Engineer: The target is a bacterial UPF0033 domain-containing protein, or one domain of it: MKINIVVDARGFFCPIPVIKTAEAIKNLDSGGIVEVISDDPAIEHDMPAWCKSKGHEIKSMTKEGKVYRYFVQKK

The binder is an antibody Fv, starting as: VH: QVQLVQSGAEVVKPGASVKVSCKASGYSTKYSSMHWVRQAPGQGLEWIGSIIFGIEETNYAQKFQGRATLTVDTSISTAYMELSRLRSDDTAVYYCTRIDYGGPWALDVWGKGTTVTVSS VL: DIVMTQTPLSLSVTPGQPASISCKSSQSLLKSNGNTYLSWYLQKPGQSPQSLIYKVSNRDSGVPDRFSGSGSGTDFTLKISRVEAEDVGVYYCGQNTQYPYTFGSGTKVEIK

The predicted pose of the binder on its target:
């Protein structure tokens, strides 16, 4: 999987990680992938909800300890 | 100076819709949300819903789901609230108020309010 | 929905005397991020609400230090150490811990 940009949003509370993702994905071509890193558990709800509302696809998500990694593909 | 400037008073008939604007200035709206709160005459504060400028994500109180529509135009830092199928008990002052996620994370700045009167 | 209960509903205070307003929430306002999103607002006669206190105890910009907030979990208090004529109005507590955001019914503070 080719990662076009990384958004490290650790230390920020939602909705900030989702806003940062939206800014990064705005500048990508369709099909581009953003890796989003967060340590706010609220992202488990907020990232999928936003992706669904915008039509973006979550290609995968991992959680290691308190750290979430979302791989989001721009529609 | 952080300011929220609202559109002027409206007198409308039952069954109509109203759209109130709220122009934000003096801060970056990117990491912020706009909230709408109404106050009927002699009553307390009632939260209607919110919209996050940067992602345009909305949330509504259940009472207003399907009647209220919140939008933004980020190019002019302006939020809008549209309320449809108006009834006499929708007569109220409608406030916009913000949360700045780079600041106190609270409804810290309020517009002056827009009076909406629903009258036959 | 989180119900916010304020007491008293009305308070008549001699100038220079303290005032205390209670706000109780139907569930904890502590969010998983460690913050408690409880705020206090003042609505002076004929004006829009203004922010006084955020996150329980932090005074907003320009708010005199005679205003203080305290509490945790579900129990919160606003204190005015010495009420002045400019403090007249309706005080509201409000929560933005979860949607929908909700407010107390208000406490009207008057000078006697």
């Amino acid at each position: 999987m080719k990662i076009n940009i990384v958004v490290d949003a650790r230390g920020f509370f939602c909705p900030i990680p989702v806003i940062k993702t939206a800014e990064a994905i705005k500048n990508l071509d369709s099909g581009g992938i953003v890796e989003v890193i967060s340590d706010d558990p609220a992202i488990e709800h907020d990232m999928p909800a936003w992706c669904k509302s915008k039509g973006h696809e979550i290609k995968s998500m991992t959680k290691e300890g308190k750290v979430y990694r979302y791989f989001v593909q721009k529609k | 100076q952080v300011q929220l400037v609202q559109s002027g008073a409206e007198v409308v008939k039952p069954g109509a819709s109203v759209k109130v604007s709220c122009k934000a200035s003096g801060y970056s709206t990117k990491y912020s949300s706009m909230h709408w709160v109404r106050q009927a005459p002699g009553q307390g504060l009632e939260w209607i819903g919110s919209i996050i400028f940067g992602i345009e994500e909305t949330n509504y109180a259940q009472k207003f789901q399907g009647r209220a529509t919140l939008t933004v135009d980020t190019s002019i830092s302006t939020a809008y609230m549209e309320l449809s199928r108006l009834r006499s008990d929708d007569t109220a002052v409608y406030y916009c108020t913000r949360i700045d996620y780079g600041g106190p994370w609270a409804l810290d700045v309020w517009g002056k309010g827009t009076t909406v009167t629903v009258s036959s | 929905d989180i119900v916010m209960t304020q007491t008293p509903l009305s308070l008549s205070v001699t100038p220079g005397q303290p005032a205390s307003i209670s706000c109780k929430s139907s569930q904890s306002l502590l969010k998983s991020n460690g913050n408690t999103y409880l705020s206090w607002y003042l609505q002076k006669p004929g004006q829009s609400p203004q922010s006084l206190i955020y996150k329980v105890s932090n005074r907003d910009s320009g708010v005199p230090d005679r205003f203080s907030g305290s509490g945790s979990g579900t129990d919160f208090t606003l204190k005015i150490s010495r009420v002045e004529a400019e403090d007249v109005g309706v005080y509201y507590c409000g929560q933005n811990t979860q949607y929908p955001y909700t407010f107390g019914s208000g406490t009207k503070v008057e000078i006697k």

What is the site like?

Analyst: It is a largely hydrophobic patch of loop and helix with some charged residues. All structures and binding effects here are computed, with none measured. Numbering is sequential along each chain; binder residues carry H: (heavy) or L: (light), and target residues have no prefix.

H:Tyr31 lies against Ile16, Ile19 and Lys20, and H:Lys30 against Glu23. H:Ile52 meets Pro15 and Ile19, while H:Ile55 reaches Val18, Ile19 and Trp50. H:Tyr101 covers Pro15 and Ile16, H:Trp105 spans Phe13 to Pro15, and L:Asn33 touches Phe13.

Engineer: What happens with H:I55M in CDR-H2 and H:Y101H in CDR-H3?

Analyst: The variant scores below the start. Both positions keep their partners, and H:Glu57 gains a hydrogen bond to Ser53, so the contacts don't explain the drop.

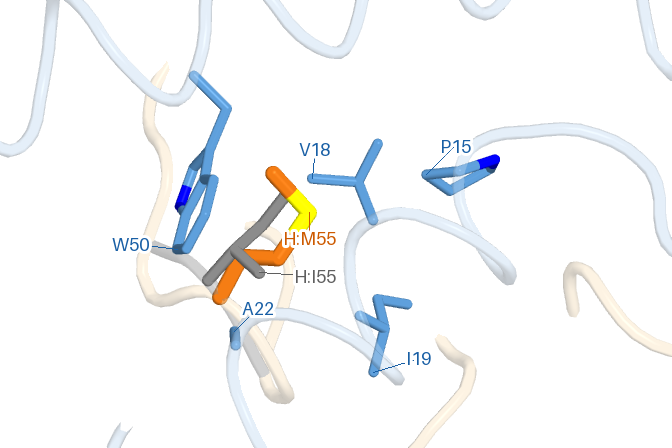
H:I55M is shown near target Val18, Ile19 and Trp50, with the old side chain gray, the new one orange and the target's residues blue. Each close-up shows one of several predicted models, with close polar atoms joined by dashes; some don't hold up in repeat predictions, and the text doesn't count them.

Engineer: And H:Y31M in CDR-H1 with L:N33A in CDR-L1?

Analyst: That scores far below the start, with no reliable binding pose. Losing the ring against Ile16 and Ile19, or the amide against Phe13, could be responsible.

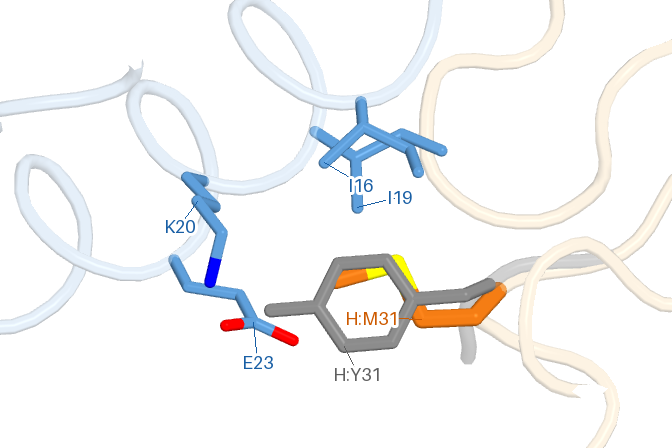
H:Y31M appears beside target Ile16, Ile19 and Lys20.

Engineer: What about H:I55F with L:N33W?

Analyst: It scores far below the start and cannot be placed confidently. The bulky new rings may crowd the surface around Trp50 or Phe13, where isoleucine and asparagine fit.

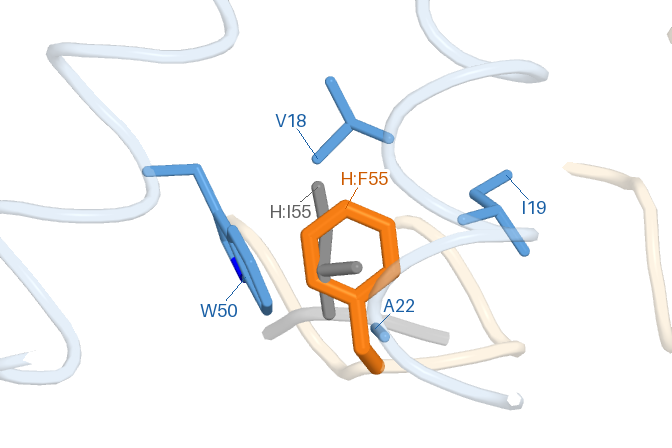
H:I55F is drawn with target Val18, Ile19 and Trp50.

Engineer: How do H:E56K, in CDR-H2, and H:Y101K fare?

Analyst: Together they score far below the start, leaving the pose uncertain. H:Glu56 has no stable contact to lose, whereas H:Y101K brings charge toward nonpolar Pro15 and Ile16. That seems the likelier cost, though neither mutation is isolated.

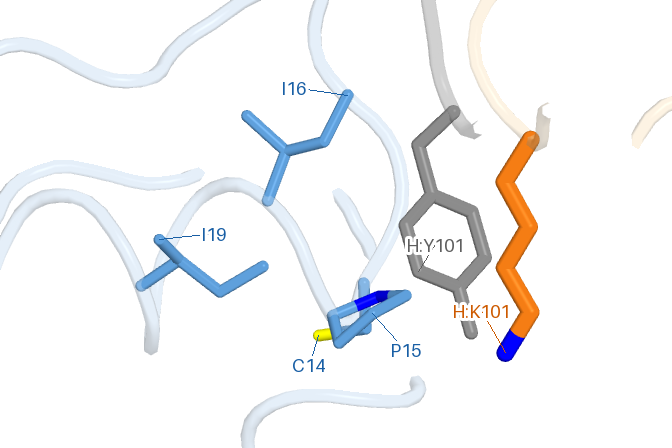
H:Y101K is laid onto the earlier design's pose, near target Pro15 and Ile16.

Engineer: What does H:I52F in CDR-H2 do alone?

Analyst: This variant scores far below the start. The isoleucine rests on Pro15 and Ile19, and with phenylalanine no clear binding mode emerges. Both are hydrophobic, so size or shape is the probable obstacle.

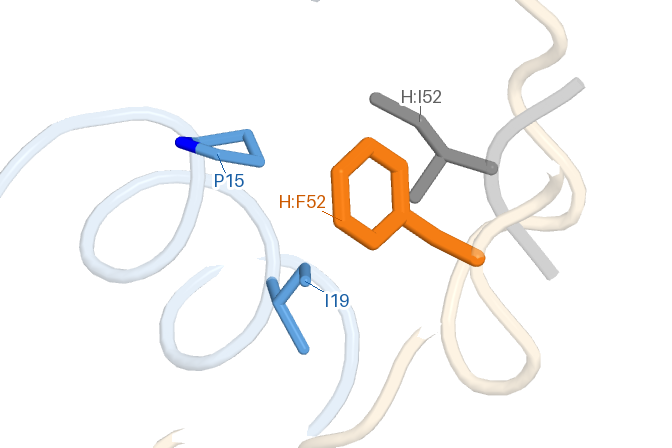
H:I52F is shown with target Pro15 and Ile19.

Engineer: And H:Y101D with L:S32A in CDR-L1?

Analyst: The pair scores far below the start, without a dependable pose. L:Ser32 only grazes Pro41 beforehand. Burying a carboxylate against Pro15 and Ile16 would be costly, but the two effects can't be separated.

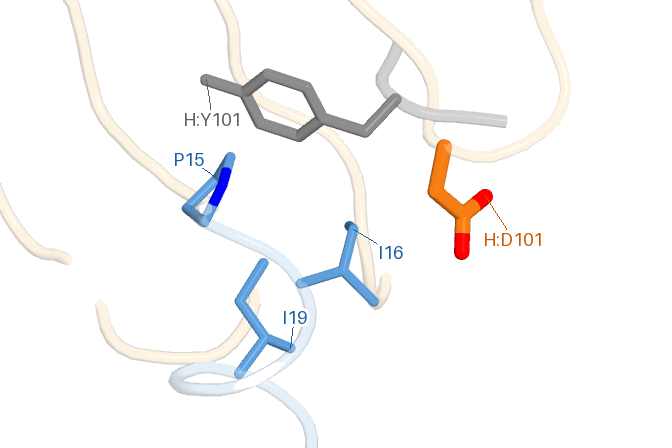
H:Y101D appears near target Pro15, Ile16 and Ile19.

Engineer: What comes of H:Y31F with H:I55D?

Analyst: It scores far below the start, and its placement is unresolved. One mutation removes a hydroxyl from the ring beside Lys20. The other puts a charge where isoleucine meets Val18, Ile19 and Trp50, plausibly a poor match for that greasy surface. Either may contribute.

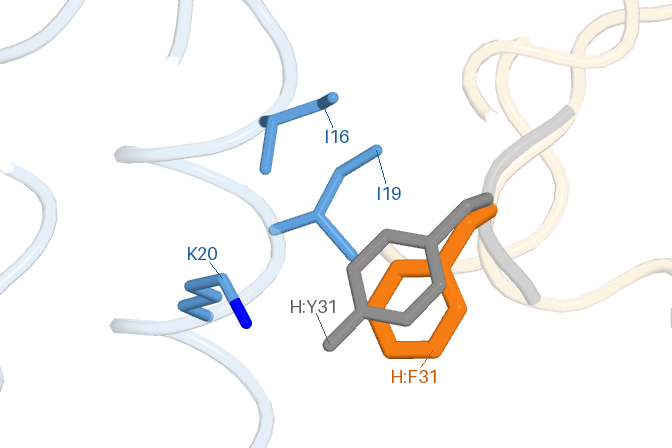
H:Y31F is laid onto the earlier design's pose, beside target Ile16, Ile19 and Lys20.

Engineer: How about H:Y31W with L:N33S?

Analyst: They score far below the start, with no trustworthy pose to inspect. Tryptophan may fit less well than tyrosine along Ile16 and Ile19, or the shorter serine may fall short of Phe13.

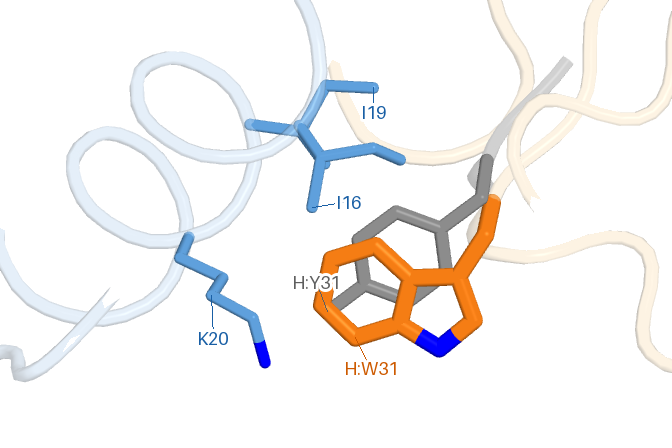
H:Y31W is drawn with target Ile16, Ile19 and Lys20.

Engineer: What does H:E57M in CDR-H2 do?

Analyst: It scores above the start and becomes the best design so far. The glutamate only brushes Trp50, whereas methionine settles against both Ala49 and Trp50. A flexible, uncharged side chain probably suits this helix face because it can cover nonpolar surface without stripping water from a charge. H:Met57 is carried forward.

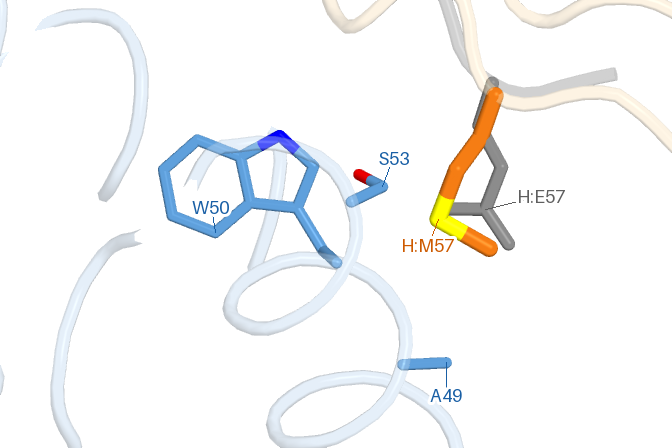
H:E57M is shown near target Ala49, Trp50 and Ser53.

Engineer: On that background, what about H:Y31S and H:Y101H?

Analyst: The variant scores far below the best design so far, and its pose is doubtful. Both tyrosines lean on Ile16, with Ile19 and Pro15 to either side. Smaller polar residues presumably leave that ridge poorly covered.

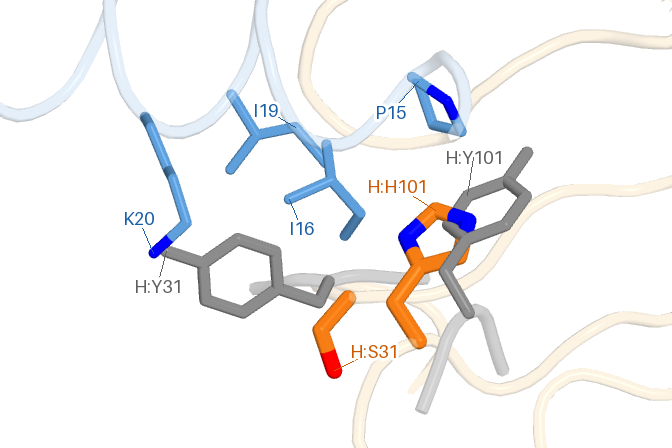
H:Y101H and H:Y31S appear with target Pro15, Ile16, Ile19 and Lys20.

Engineer: And H:Y31L with L:S32V?

Analyst: That scores below the best design so far. Leucine keeps Ile19 but loses Ile16. L:Ser32 skims Asp40, Pro41 and Ala42, while valine skims only Pro41. Both replacements are hydrophobic yet reach less of the target, which may account for the decline.

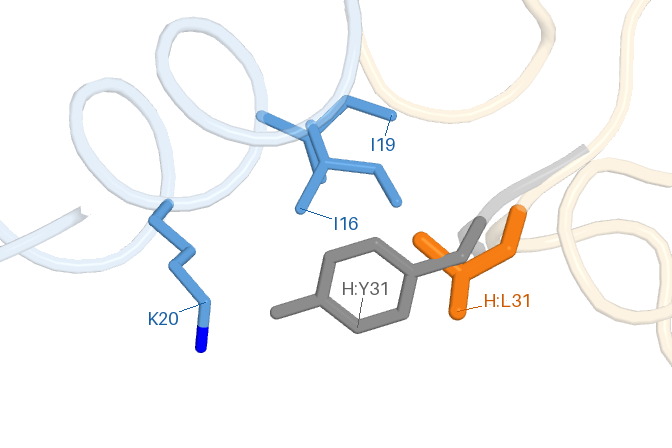
H:Y31L is drawn beside target Ile16, Ile19 and Lys20.

Engineer: How do H:W105Y in CDR-H3 and L:N35I in CDR-L1 fare?

Analyst: Together they score above the best design so far, and both are kept. In the preceding design, H:Trp105 lies on Phe13 and Ile16. Tyrosine gives up Ile16 but stays on Phe13 and hydrogen-bonds to its backbone. L:Ile35 makes real contact with Phe13, which the asparagine hardly reaches.

Elsewhere, L:Ser32 closes onto Pro41 and H:Ile55 loses Val18. A loop offers free backbone groups as well as side chains, so pairing a hydrogen bond with nonpolar cover plausibly helps, though neither mutation can take sole credit.

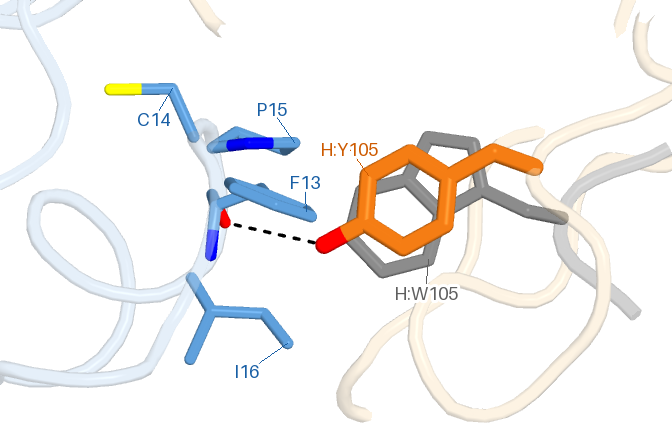
H:W105Y is shown with target Phe13, Cys14, Pro15 and Ile16.

Engineer: What happens with H:Y101I and H:Y105V?

Analyst: They score far below the best design so far, with no convincing arrangement of the complex. Valine's side chain cannot hydrogen-bond to the Phe13 backbone, and isoleucine may not cover Pro15 and Ile16 as a flat ring does.

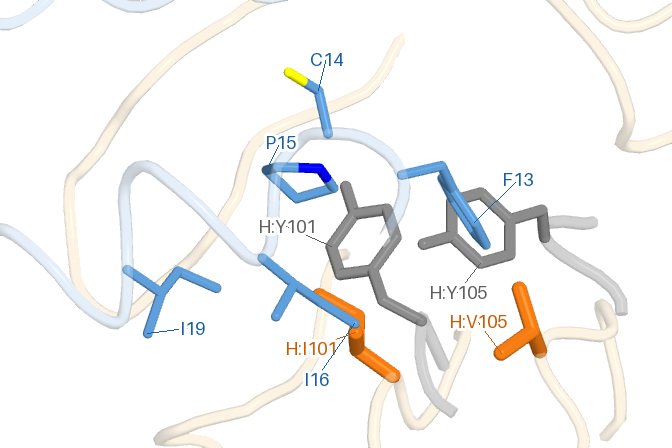
H:Y101I and H:Y105V appear near target Phe13, Pro15 and Ile16.

Engineer: And H:Y31W with H:I52L?

Analyst: This pair scores far below the best design so far. By now H:Tyr31 hydrogen-bonds to Glu23. Tryptophan loses that bond while touching Ile16, Ile19 and Lys20, and leucine retains Pro15 and Ile19. The lost bond may matter, but the contacts hardly explain so large a fall.

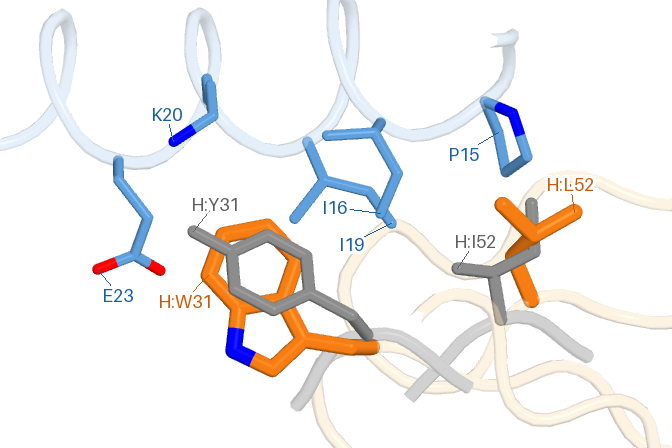
H:Y31W and H:I52L are drawn with target Pro15, Ile16, Ile19, Lys20 and Glu23.

Engineer: What about H:Y31Q with H:Y101F?

Analyst: It scores far below the best design so far. Glutamine holds only Ile19, giving up Ile16 and the bond to Glu23, and neighbouring H:Lys30 loses its packing and salt bridge with Glu23. Phenylalanine keeps Pro15 and Ile16 and adds Ile19, while H:Tyr105 gains a bond to the Cys14 backbone. The CDR-H1 losses may outweigh these gains, although a cost from H:Y101F can't be excluded.

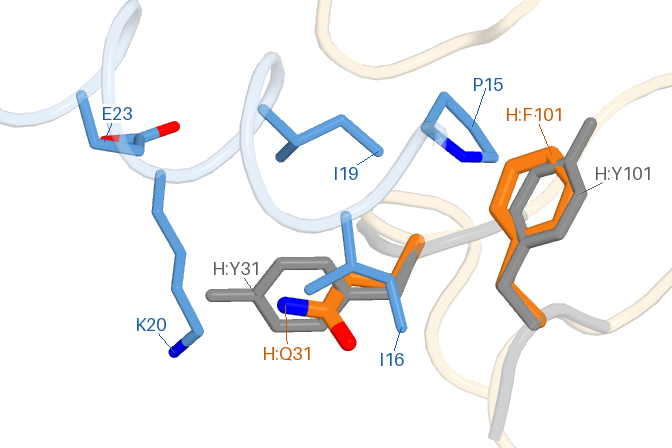
H:Y31Q and H:Y101F are shown near target Pro15, Ile16, Ile19 and Glu23.

Engineer: What does L:N33G do alone?

Analyst: The variant scores below the best design so far. Asparagine rests against Phe13, and glycine leaves only a glancing contact. Even a polar side chain seems to supply useful packing here, and glycine may also loosen the loop.

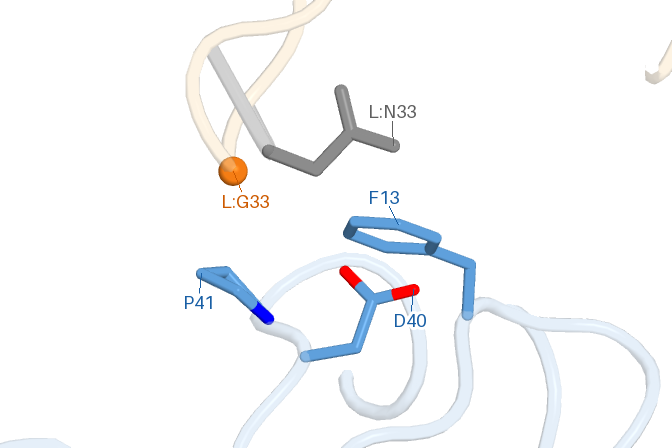
L:N33G appears with target Phe13, Asp40 and Pro41.

Engineer: And H:K30R in CDR-H1?

Analyst: It scores about level with the best design so far, so lysine stays. Arginine preserves the salt bridge to Glu23 but loses the packing there and sits near the positive charge of Lys20. H:Tyr31 switches its hydrogen bond from Glu23 to Lys20, and H:Tyr105 adds one to the Cys14 backbone. These changes may roughly cancel.

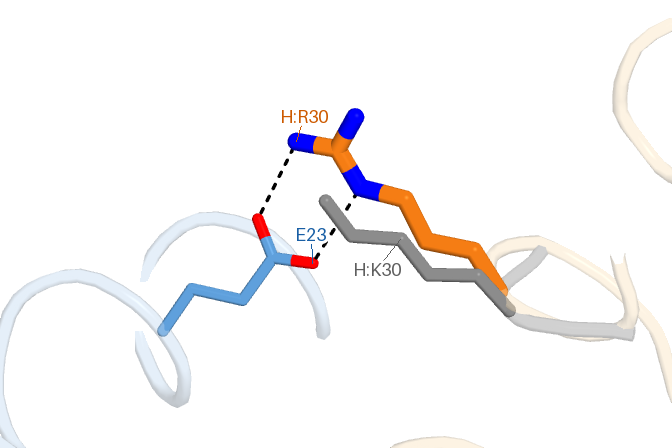
H:K30R is drawn beside target Glu23.

Engineer: How do H:G54A in CDR-H2 and H:G102L in CDR-H3 fare?

Analyst: They score above the best design so far, and both are adopted. Alanine's methyl group sits against Ile19, which the glycine scarcely meets. Leucine reaches Ile16 from a position with no lasting contact before. Meanwhile H:Tyr31 trades its bond with Glu23 for one with Lys20, and H:Lys30 loses its packing on Glu23 but keeps the salt bridge. Filling space beside the two target isoleucines is the likely benefit, though each mutation's share is unknown.

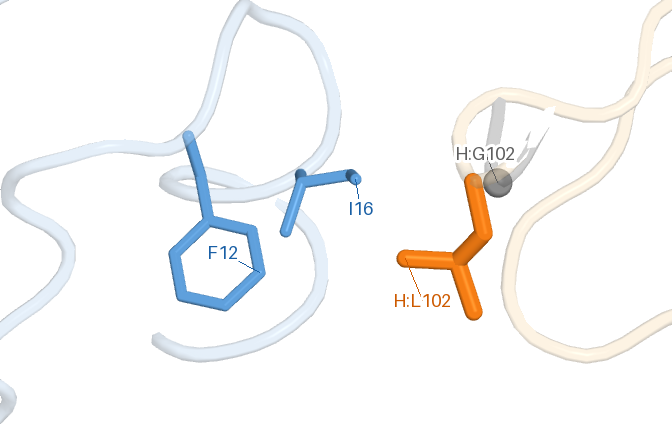
H:G102L is shown near target Phe12 and Ile16.

Engineer: Which design is best overall?

Analyst: The one carrying H:G54A, H:E57M, H:G102L, H:W105Y and L:N35I. It scores far above the start, and its interface is predicted with confidence. Its sequence is: VH: QVQLVQSGAEVVKPGASVKVSCKASGYSTKYSSMHWVRQAPGQGLEWIGSIIFAIEMTNYAQKFQGRATLTVDTSISTAYMELSRLRSDDTAVYYCTRIDYLGPYALDVWGKGTTVTVSS VL: DIVMTQTPLSLSVTPGQPASISCKSSQSLLKSNGITYLSWYLQKPGQSPQSLIYKVSNRDSGVPDRFSGSGSGTDFTLKISRVEAEDVGVYYCGQNTQYPYTFGSGTKVEIK

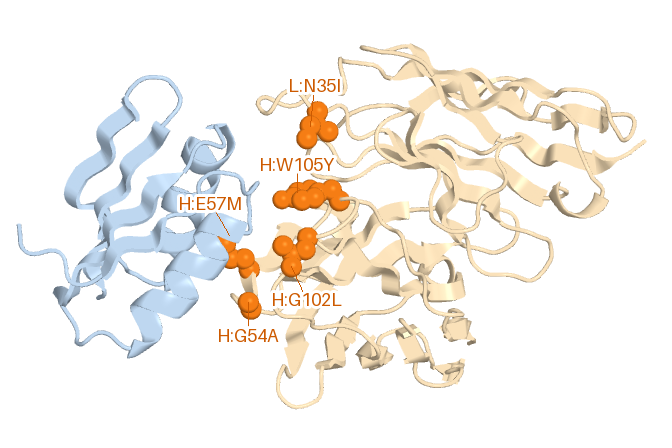
The whole final complex has the target in pale blue and the binder in pale orange, with side chains that differ from the start as orange spheres.

Engineer: So what does this target want from a binder?

Analyst: The predictions favor close nonpolar cover of Pro15, Ile16 and Ile19, supplied by the rings of H:Tyr31 and H:Tyr101 and by aliphatic H:Ile52, H:Ala54 and H:Leu102. H:Ile55 and H:Met57 extend that cover to Trp50. Around Phe13, they favor H:Tyr105 bonding to the backbone of Phe13 and Cys14, with L:Asn33 and L:Ile35 alongside and L:Ser32 on Pro41. A positive residue at H:30, lysine or arginine, pairs with Glu23.

They disfavor phenylalanine at H:52 and glycine at L:33. Every variant replacing H:Tyr31, H:Ile55 or H:Tyr101 also scores lower, and far lower whenever the replacement is charged, although those mutations always come in pairs. The favored pattern keeps that core and adds hydrophobic side chains at nearby positions that make little or no contact.